Nanobody edits against a STAS domain protein

The starting design was a 119-residue nanobody, modelled with its CDRs and part of its framework against two helical stretches and the neighbouring loops of a STAS domain-containing protein from Nonomuraea.

Target, possibly one domain of the protein: MDALTLTTRERDGTATVSVAGEIDIATIGQLRRYVLEIVAGGVRRVVLDMTKVSFIDAAGLGAMVGLATLAAQRGVALVLGEVSAAVTRLVEVTGLGDRFAVQTG

Starting nanobody: EVQLVESGGGVVQPGGSLRLSCAASGSLSSSDILAWYRQAPGKQRELVALIIGYDQIISADSVKGRFTISRVNAKDTVYLQMNSLRPEDTALYYCYMITFRRKRFFEYWGQGTLVTVSS

Structure prediction before any mutation:
Amino acid sequence: MDALTLTTRERDGTATVSVAGEIDIATIGQLRRYVLEIVAGGVRRVVLDMTKVSFIDAAGLGAMVGLATLAAQRGVALVLGEVSAAVTRLVEVTGLGDRFAVQTG
Amino acid sequence: EVQLVESGGGVVQPGGSLRLSCAASGSLSSSDILAWYRQAPGKQRELVALIIGYDQIISADSVKGRFTISRVNAKDTVYLQMNSLRPEDTALYYCYMITFRRKRFFEYWGQGTLVTVSS
């Protein structure tokens, strides 16, 4: 039932990925593949727009940390954009907003 | 409902070490997020170290290289190894946990254990 919908806008070397739905063990594979393909495409920055994320758990958070590391290895900054109310508390307590804002190099 | 009970706090000289323990009343899961927070007198509570699952660790810059968070699920226990302690590390240290169930998350706090680093 709970699908993950991913769409992308590119502008000036930045890809903004709109993420809608749930980020958990069932969907992290889809998210990972989608984002890594964009990273391979040569943008400087990927922004995850999470305003439509309804749920994320530890597996989802771990996958996002791993994606940020992989993007940084390619010289690409993975940045967390706006988040939904469902995600706000988790981002605050984990400090992931700061983690994702780190520039490569 | 999960109860978190911290232990291992005490008085220690600068440069010393302490190991804090946090016992969980329920079974820890690989899906849990576990952390230590601290609050010094007159300051806001701040994250010290956090572990997502078994291997994604986030630490505050002020303690990086000196403090290590770990977990031992067989004992339902989270640890904070604190080395090279400074007077600035004096604070009440709280164990914190997030569990995930049925598309919801739940937060649990311990009552805290006091660490005093006295000159």

Numbering runs sequentially along each chain, without an antibody scheme. The binder's CDR2 lay over target Ala58, Leu61, Gly62 and Val65, while CDR3 covered target Phe55, Leu90 and Val93 and formed salt bridges to Glu22 and Arg89. From the framework, binder Tyr37 hydrogen-bonded to the backbone of target Val93.

Nothing was measured in the lab: structures were predicted, and each outcome was judged from the computed interface. Every trial edited the best binder so far, the parent, and was compared with it.

Trial 1. S31N changed a CDR1 serine that only grazed target Ala58. The variant outperformed the start in silico and became the parent. Asn31 rested against target Asp57 and hydrogen-bonded both to it and to the backbone of Ala58 and Ala59. The longer amide probably reached polar partners that serine could not. Binder Lys103 also gained a salt bridge to target Asp24.

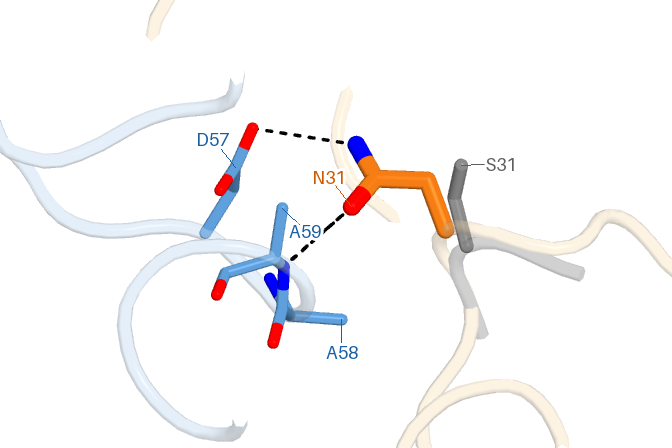
S31N beside target Asp57, Ala58 and Ala59, with the old side chain gray, the new one orange and target residues blue. Only one of the repeated predictions is pictured each time, with dashes for its possible hydrogen bonds; the text goes by what most predictions agree on, which may be fewer bonds.

Trial 2. N31W put tryptophan in place of the asparagine bonded to target Asp57, Ala58 and Ala59. It ranked lower and was dropped. Trp31 found no lasting contact, suggesting that a bulky ring could not stand in for the amide's hydrogen bonds.

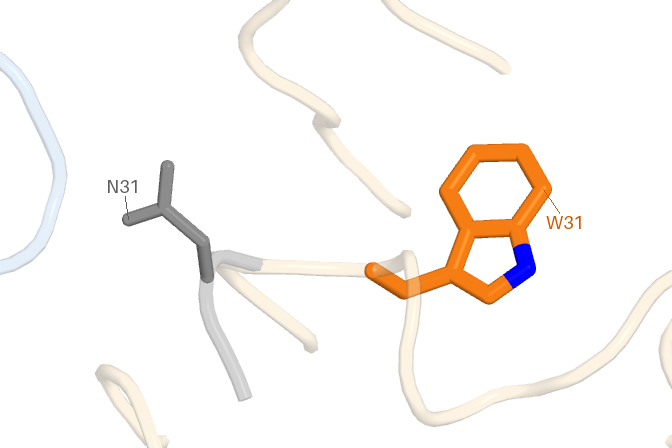
N31W, with the old binder laid onto the new pose and no target residue near enough to draw.

Trial 3. I57F and I58M changed two CDR2 isoleucines, the first without a steady contact, the second brushing target Val65, Thr94 and Arg99. The ranking hardly moved, and the parent stayed. Phe57 skimmed target Arg99 and Met58 settled on Leu96, while the bridge to Asp24 disappeared. This patch seemed to tolerate the larger side chains without rewarding them.

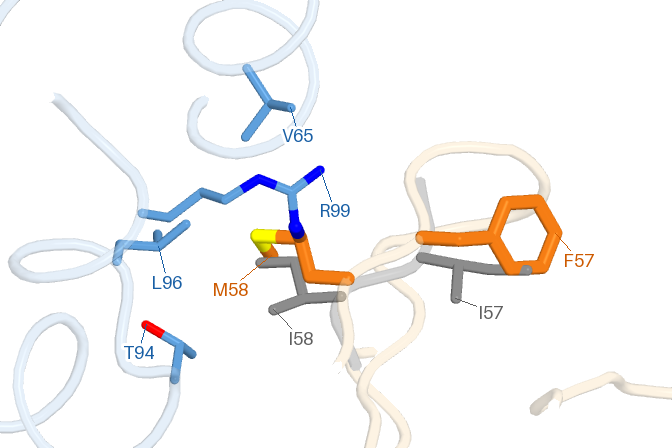
I57F and I58M with target Val65, Thr94, Leu96 and Arg99.

Trial 4. F105M replaced a CDR3 ring lying against target Arg89 and Leu90. The variant ranked level with the parent and was not kept. Met105 held only Arg89, and binder Ile98 lost its packing against target Leu90, so the aromatic ring appeared dispensable.

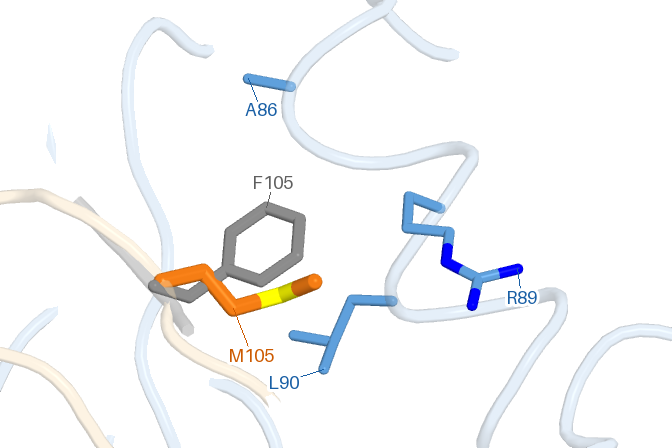
F105M near target Ala86, Arg89 and Leu90.

Trial 5. D32V, at a CDR1 aspartate that just reached target Ala58, was combined with F105M, at the ring against target Arg89 and Leu90. The pair ranked higher, and both edits were carried forward. Val32 still only grazed Ala58, and Met105 touched both Arg89 and Leu90. Binder Ile98 again loosened from Leu90, and the Asp24 bridge was lost.

Since F105M alone had been neutral, D32V probably mattered, by itself or in combination. The contacts did not explain the gain, though removing a negative charge near target Asp57 may have helped.

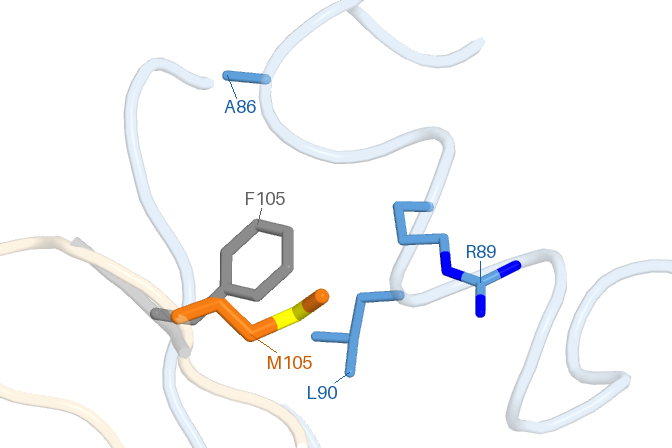
F105M, one of the two edits, with target Ala86, Arg89 and Leu90.

Trial 6. F106Y added a hydroxyl to a CDR3 ring with no stable target contact. It made no appreciable difference in silico and was set aside. Tyr106 likewise stayed clear of the target, apparently leaving the hydroxyl nothing to bond with there.

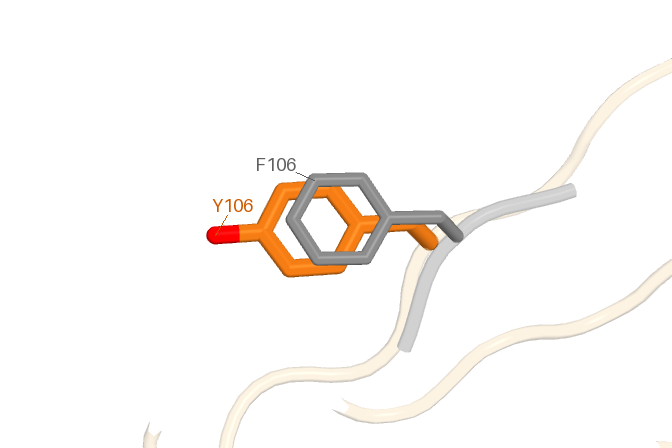
F106Y, with no target residue close enough to draw.

Trial 7. S29T added a methyl group to a CDR1 serine that made no lasting contact. The variant ranked alongside the parent, which was retained. Thr29 made no steady contact either. The bridge from binder Lys103 to target Asp24 returned, but seemed to count for little.

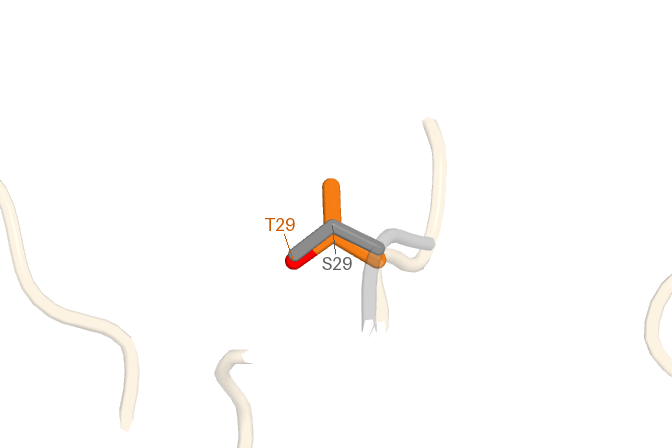
S29T, with no target residue within drawing range.

Trial 8. N31M replaced the amide bonded to target Asp57, Ala58 and Ala59, and F100N replaced the CDR3 ring against target Phe55, Asp57, Ala58 and Leu90. This variant underperformed badly in silico and was discarded. Met31 merely brushed Ala58, and Asn100 hydrogen-bonded to the backbone of target Ile56.

The pose shifted: binder Ile33 and Ile52 left target Ala58, and binder Leu50 left target Thr94, although new contacts formed elsewhere. Losing a polar anchor and a hydrophobic one together was the likely cause, but their shares could not be separated.

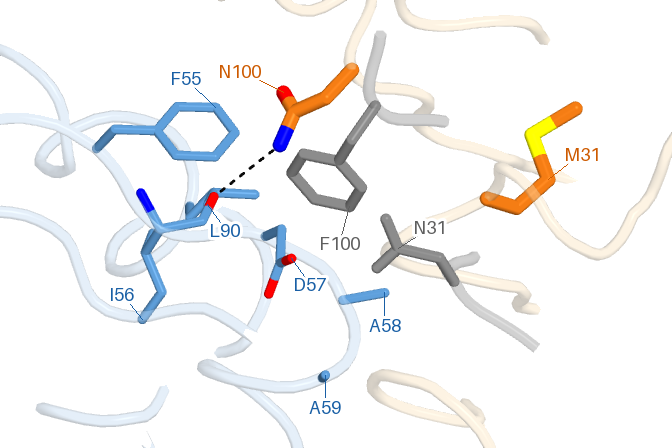
N31M and F100N among target Phe55, Ile56, Asp57, Ala58, Ala59 and Leu90.

Trial 9. I98F enlarged a CDR3 residue in light contact with target Leu90 and Val93. The design ranked lower, so Ile98 stayed. Phe98 pressed against target Arg89, Leu90 and Val93, but binder Met105 lost both Arg89 and Leu90. The ring seemed to win its contacts by crowding out a neighbour.

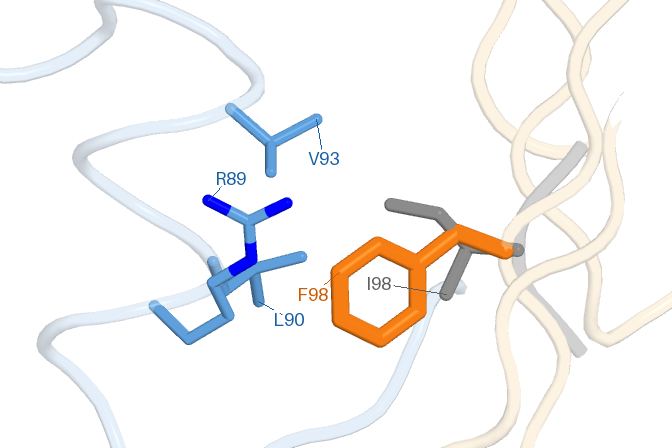
I98F against target Arg89, Leu90 and Val93.

Trial 10. N31S restored serine at the position bonded to target Asp57, Ala58 and Ala59, while I52V shortened a CDR2 residue resting on target Ala58, Leu61 and Gly62. The pair ranked far below the parent and was dropped. Ser31 lost the hydrogen bonds, whereas Val52 kept all three partners. Trial 1 implicated the missing amide, though a looser fit at position 52 may have added to the cost.

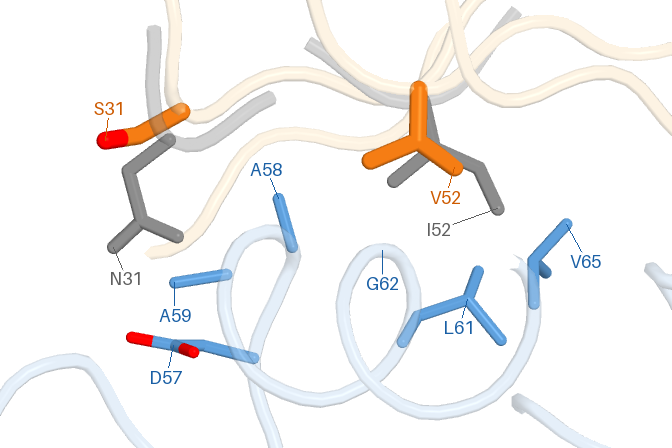
N31S and I52V with target Asp57, Ala58, Ala59, Leu61, Gly62 and Val65.

Trial 11. I33V trimmed a CDR1 residue on target Ala58, and Q56T shortened a CDR2 residue on target Gly62 and Val65. The result was roughly a tie, leaving the parent in place. Val33 skimmed Ala58 and Leu61, and Thr56 kept Val65. Contacts with target Ala59 and Gly62 slipped, while binder Ile98 regained target Leu90, perhaps in compensation.

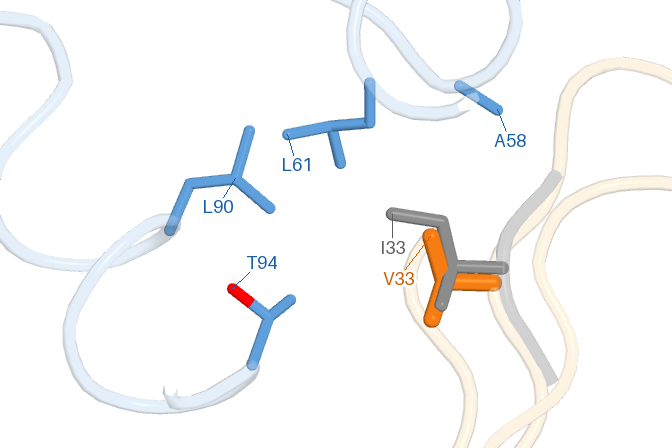
I33V, one of the two edits, near target Ala58, Leu61, Leu90 and Thr94.

Trial 12. I52T made the residue on target Ala58, Leu61 and Gly62 more polar, and E107Q neutralised the CDR3 partner of target Arg89. Together they underperformed in silico and were not kept. Thr52 lost Ala58, Gln107 traded the salt bridge for contact with target Val93, and binder Asn31 lost its bond to target Ala59. Either edit could have been responsible, and new packing by binder Ile33 and Tyr54 did not make up the difference.

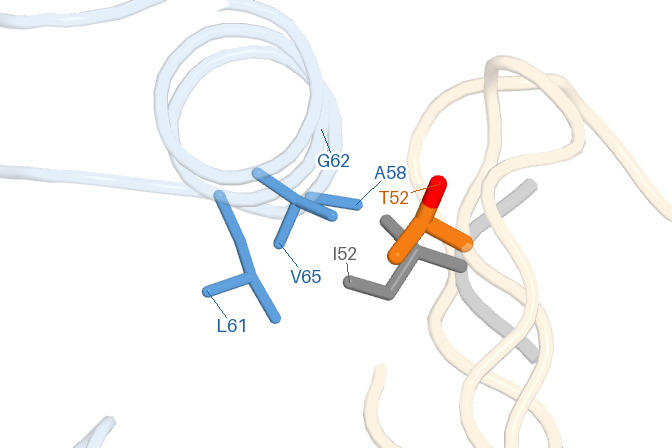
I52T, one of the two edits, beside target Ala58, Leu61, Gly62 and Val65.

Trial 13. N31S, at the amide bonded to target Asp57, Ala58 and Ala59, was paired with I58F, at a residue now resting on target Leu96. The variant ranked lower, and the parent stood. Ser31 only brushed its three neighbours. Phe58 spread over target Val65, Leu96 and Arg99, while binder Gln56 left Val65 and bonded to the backbone of target Gly62. The lost amide could account for the drop, leaving the ring's own effect uncertain.

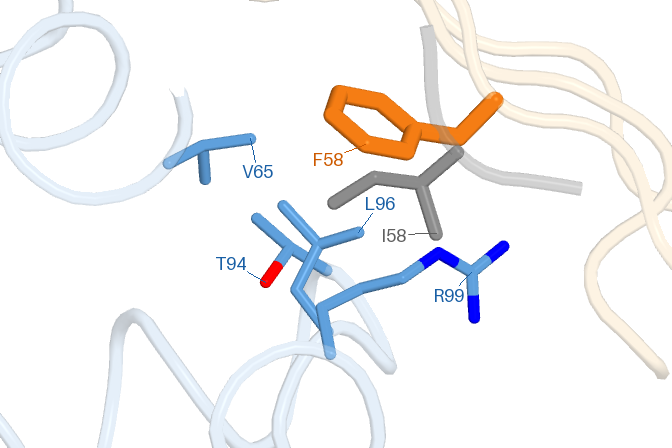
I58F, one of the two edits, with target Val65, Thr94, Leu96 and Arg99.

Trial 14. R104Y replaced a CDR3 arginine at the fringe of target Phe55, and M105F restored the ring against target Arg89 and Leu90. This combination underperformed the parent in silico and was abandoned. Both positions kept their contacts, and binder Ile98 regained target Leu90, so the contacts offered no explanation. Trial 4 cast some suspicion on R104Y, but that comparison preceded Val32.

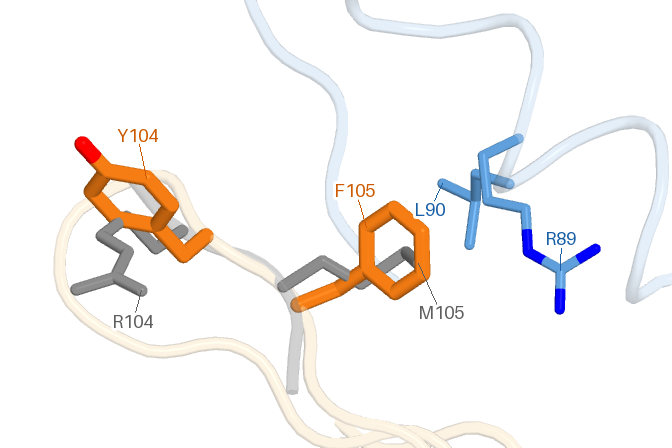
R104Y and M105F with target Arg89 and Leu90.

Trial 15. F100L swapped the ring against target Phe55, Asp57, Ala58 and Leu90 for a smaller aliphatic side chain. The ranking fell steeply, and Phe100 stayed. Leu100 touched the same four residues, although binder Ile33 lost target Ala58. Hydrophobicity alone appeared insufficient: the broad, flat ring probably filled this site better, consistent with trial 8.

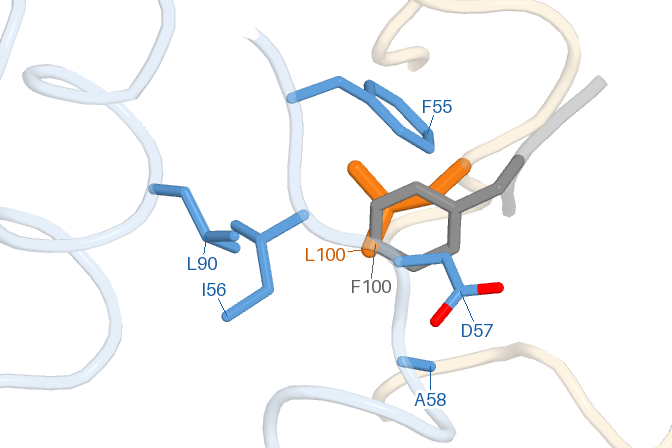
F100L among target Phe55, Ile56, Asp57, Ala58 and Leu90.

Trial 16. I33G removed the side chain on target Ala58, and I58F enlarged the one on target Leu96. The design ranked much lower and was discarded. Gly33 scarcely reached Ala58, Phe58 lay on target Val65 and Arg99 instead of Leu96, and binder Gln56 lost Val65. Glycine may have left a cavity or loosened CDR1, but neither edit was tested alone.

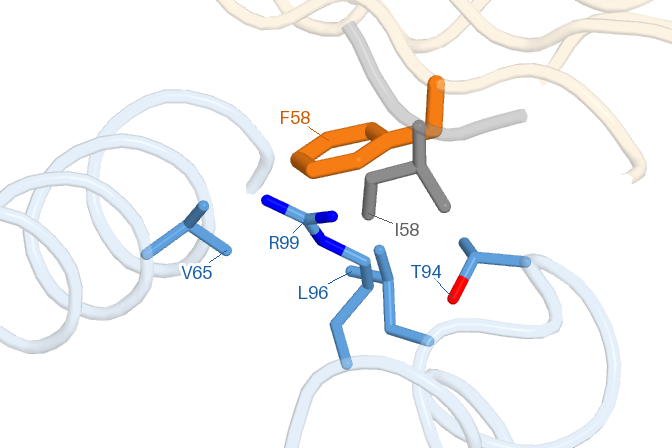
I58F, one of the two edits, near target Val65, Thr94, Leu96 and Arg99.

The best design overall came from trial 5 and carried S31N, D32V and F105M. It ranked far higher than the start, with a moderately confident predicted interface.

Final nanobody: EVQLVESGGGVVQPGGSLRLSCAASGSLSSNVILAWYRQAPGKQRELVALIIGYDQIISADSVKGRFTISRVNAKDTVYLQMNSLRPEDTALYYCYMITFRRKRMFEYWGQGTLVTVSS

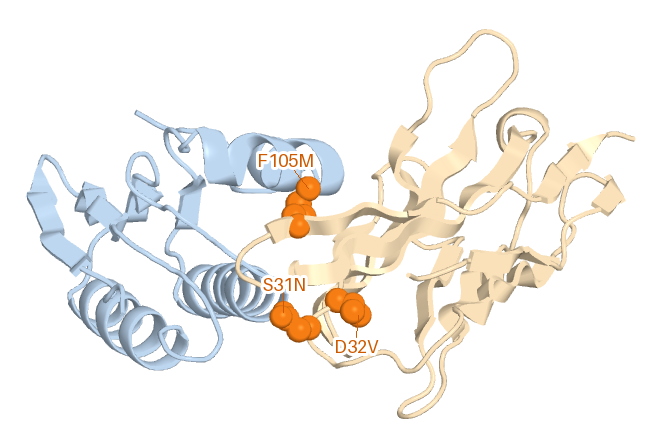
The final complex, with the target pale blue, the binder pale orange and side chains that differ from the start as orange spheres.

For this target, the predictions most clearly favored two binder anchors: an amide at position 31, bonding to target Asp57 and the backbone of Ala58 and Ala59, and an aromatic ring at 100, against target Phe55 and Leu90. They also favored Val32 together with Met105.

With less direct evidence, they supported aliphatic side chains at binder positions 33, 52 and 58, covering target Ala58, Leu61, Gly62 and Leu96, and an acid at 107 facing target Arg89. Binder Tyr37, Leu50, Tyr96 and Lys103 also held the modelled interface but were never varied.

The predictions argued against replacing either anchor or crowding position 98 with a ring. From paired edits only, they also cautioned against glycine at 33, smaller residues at 52 and phenylalanine at 58. Conservative edits away from the target, at 29 and 106, brought no predicted gain.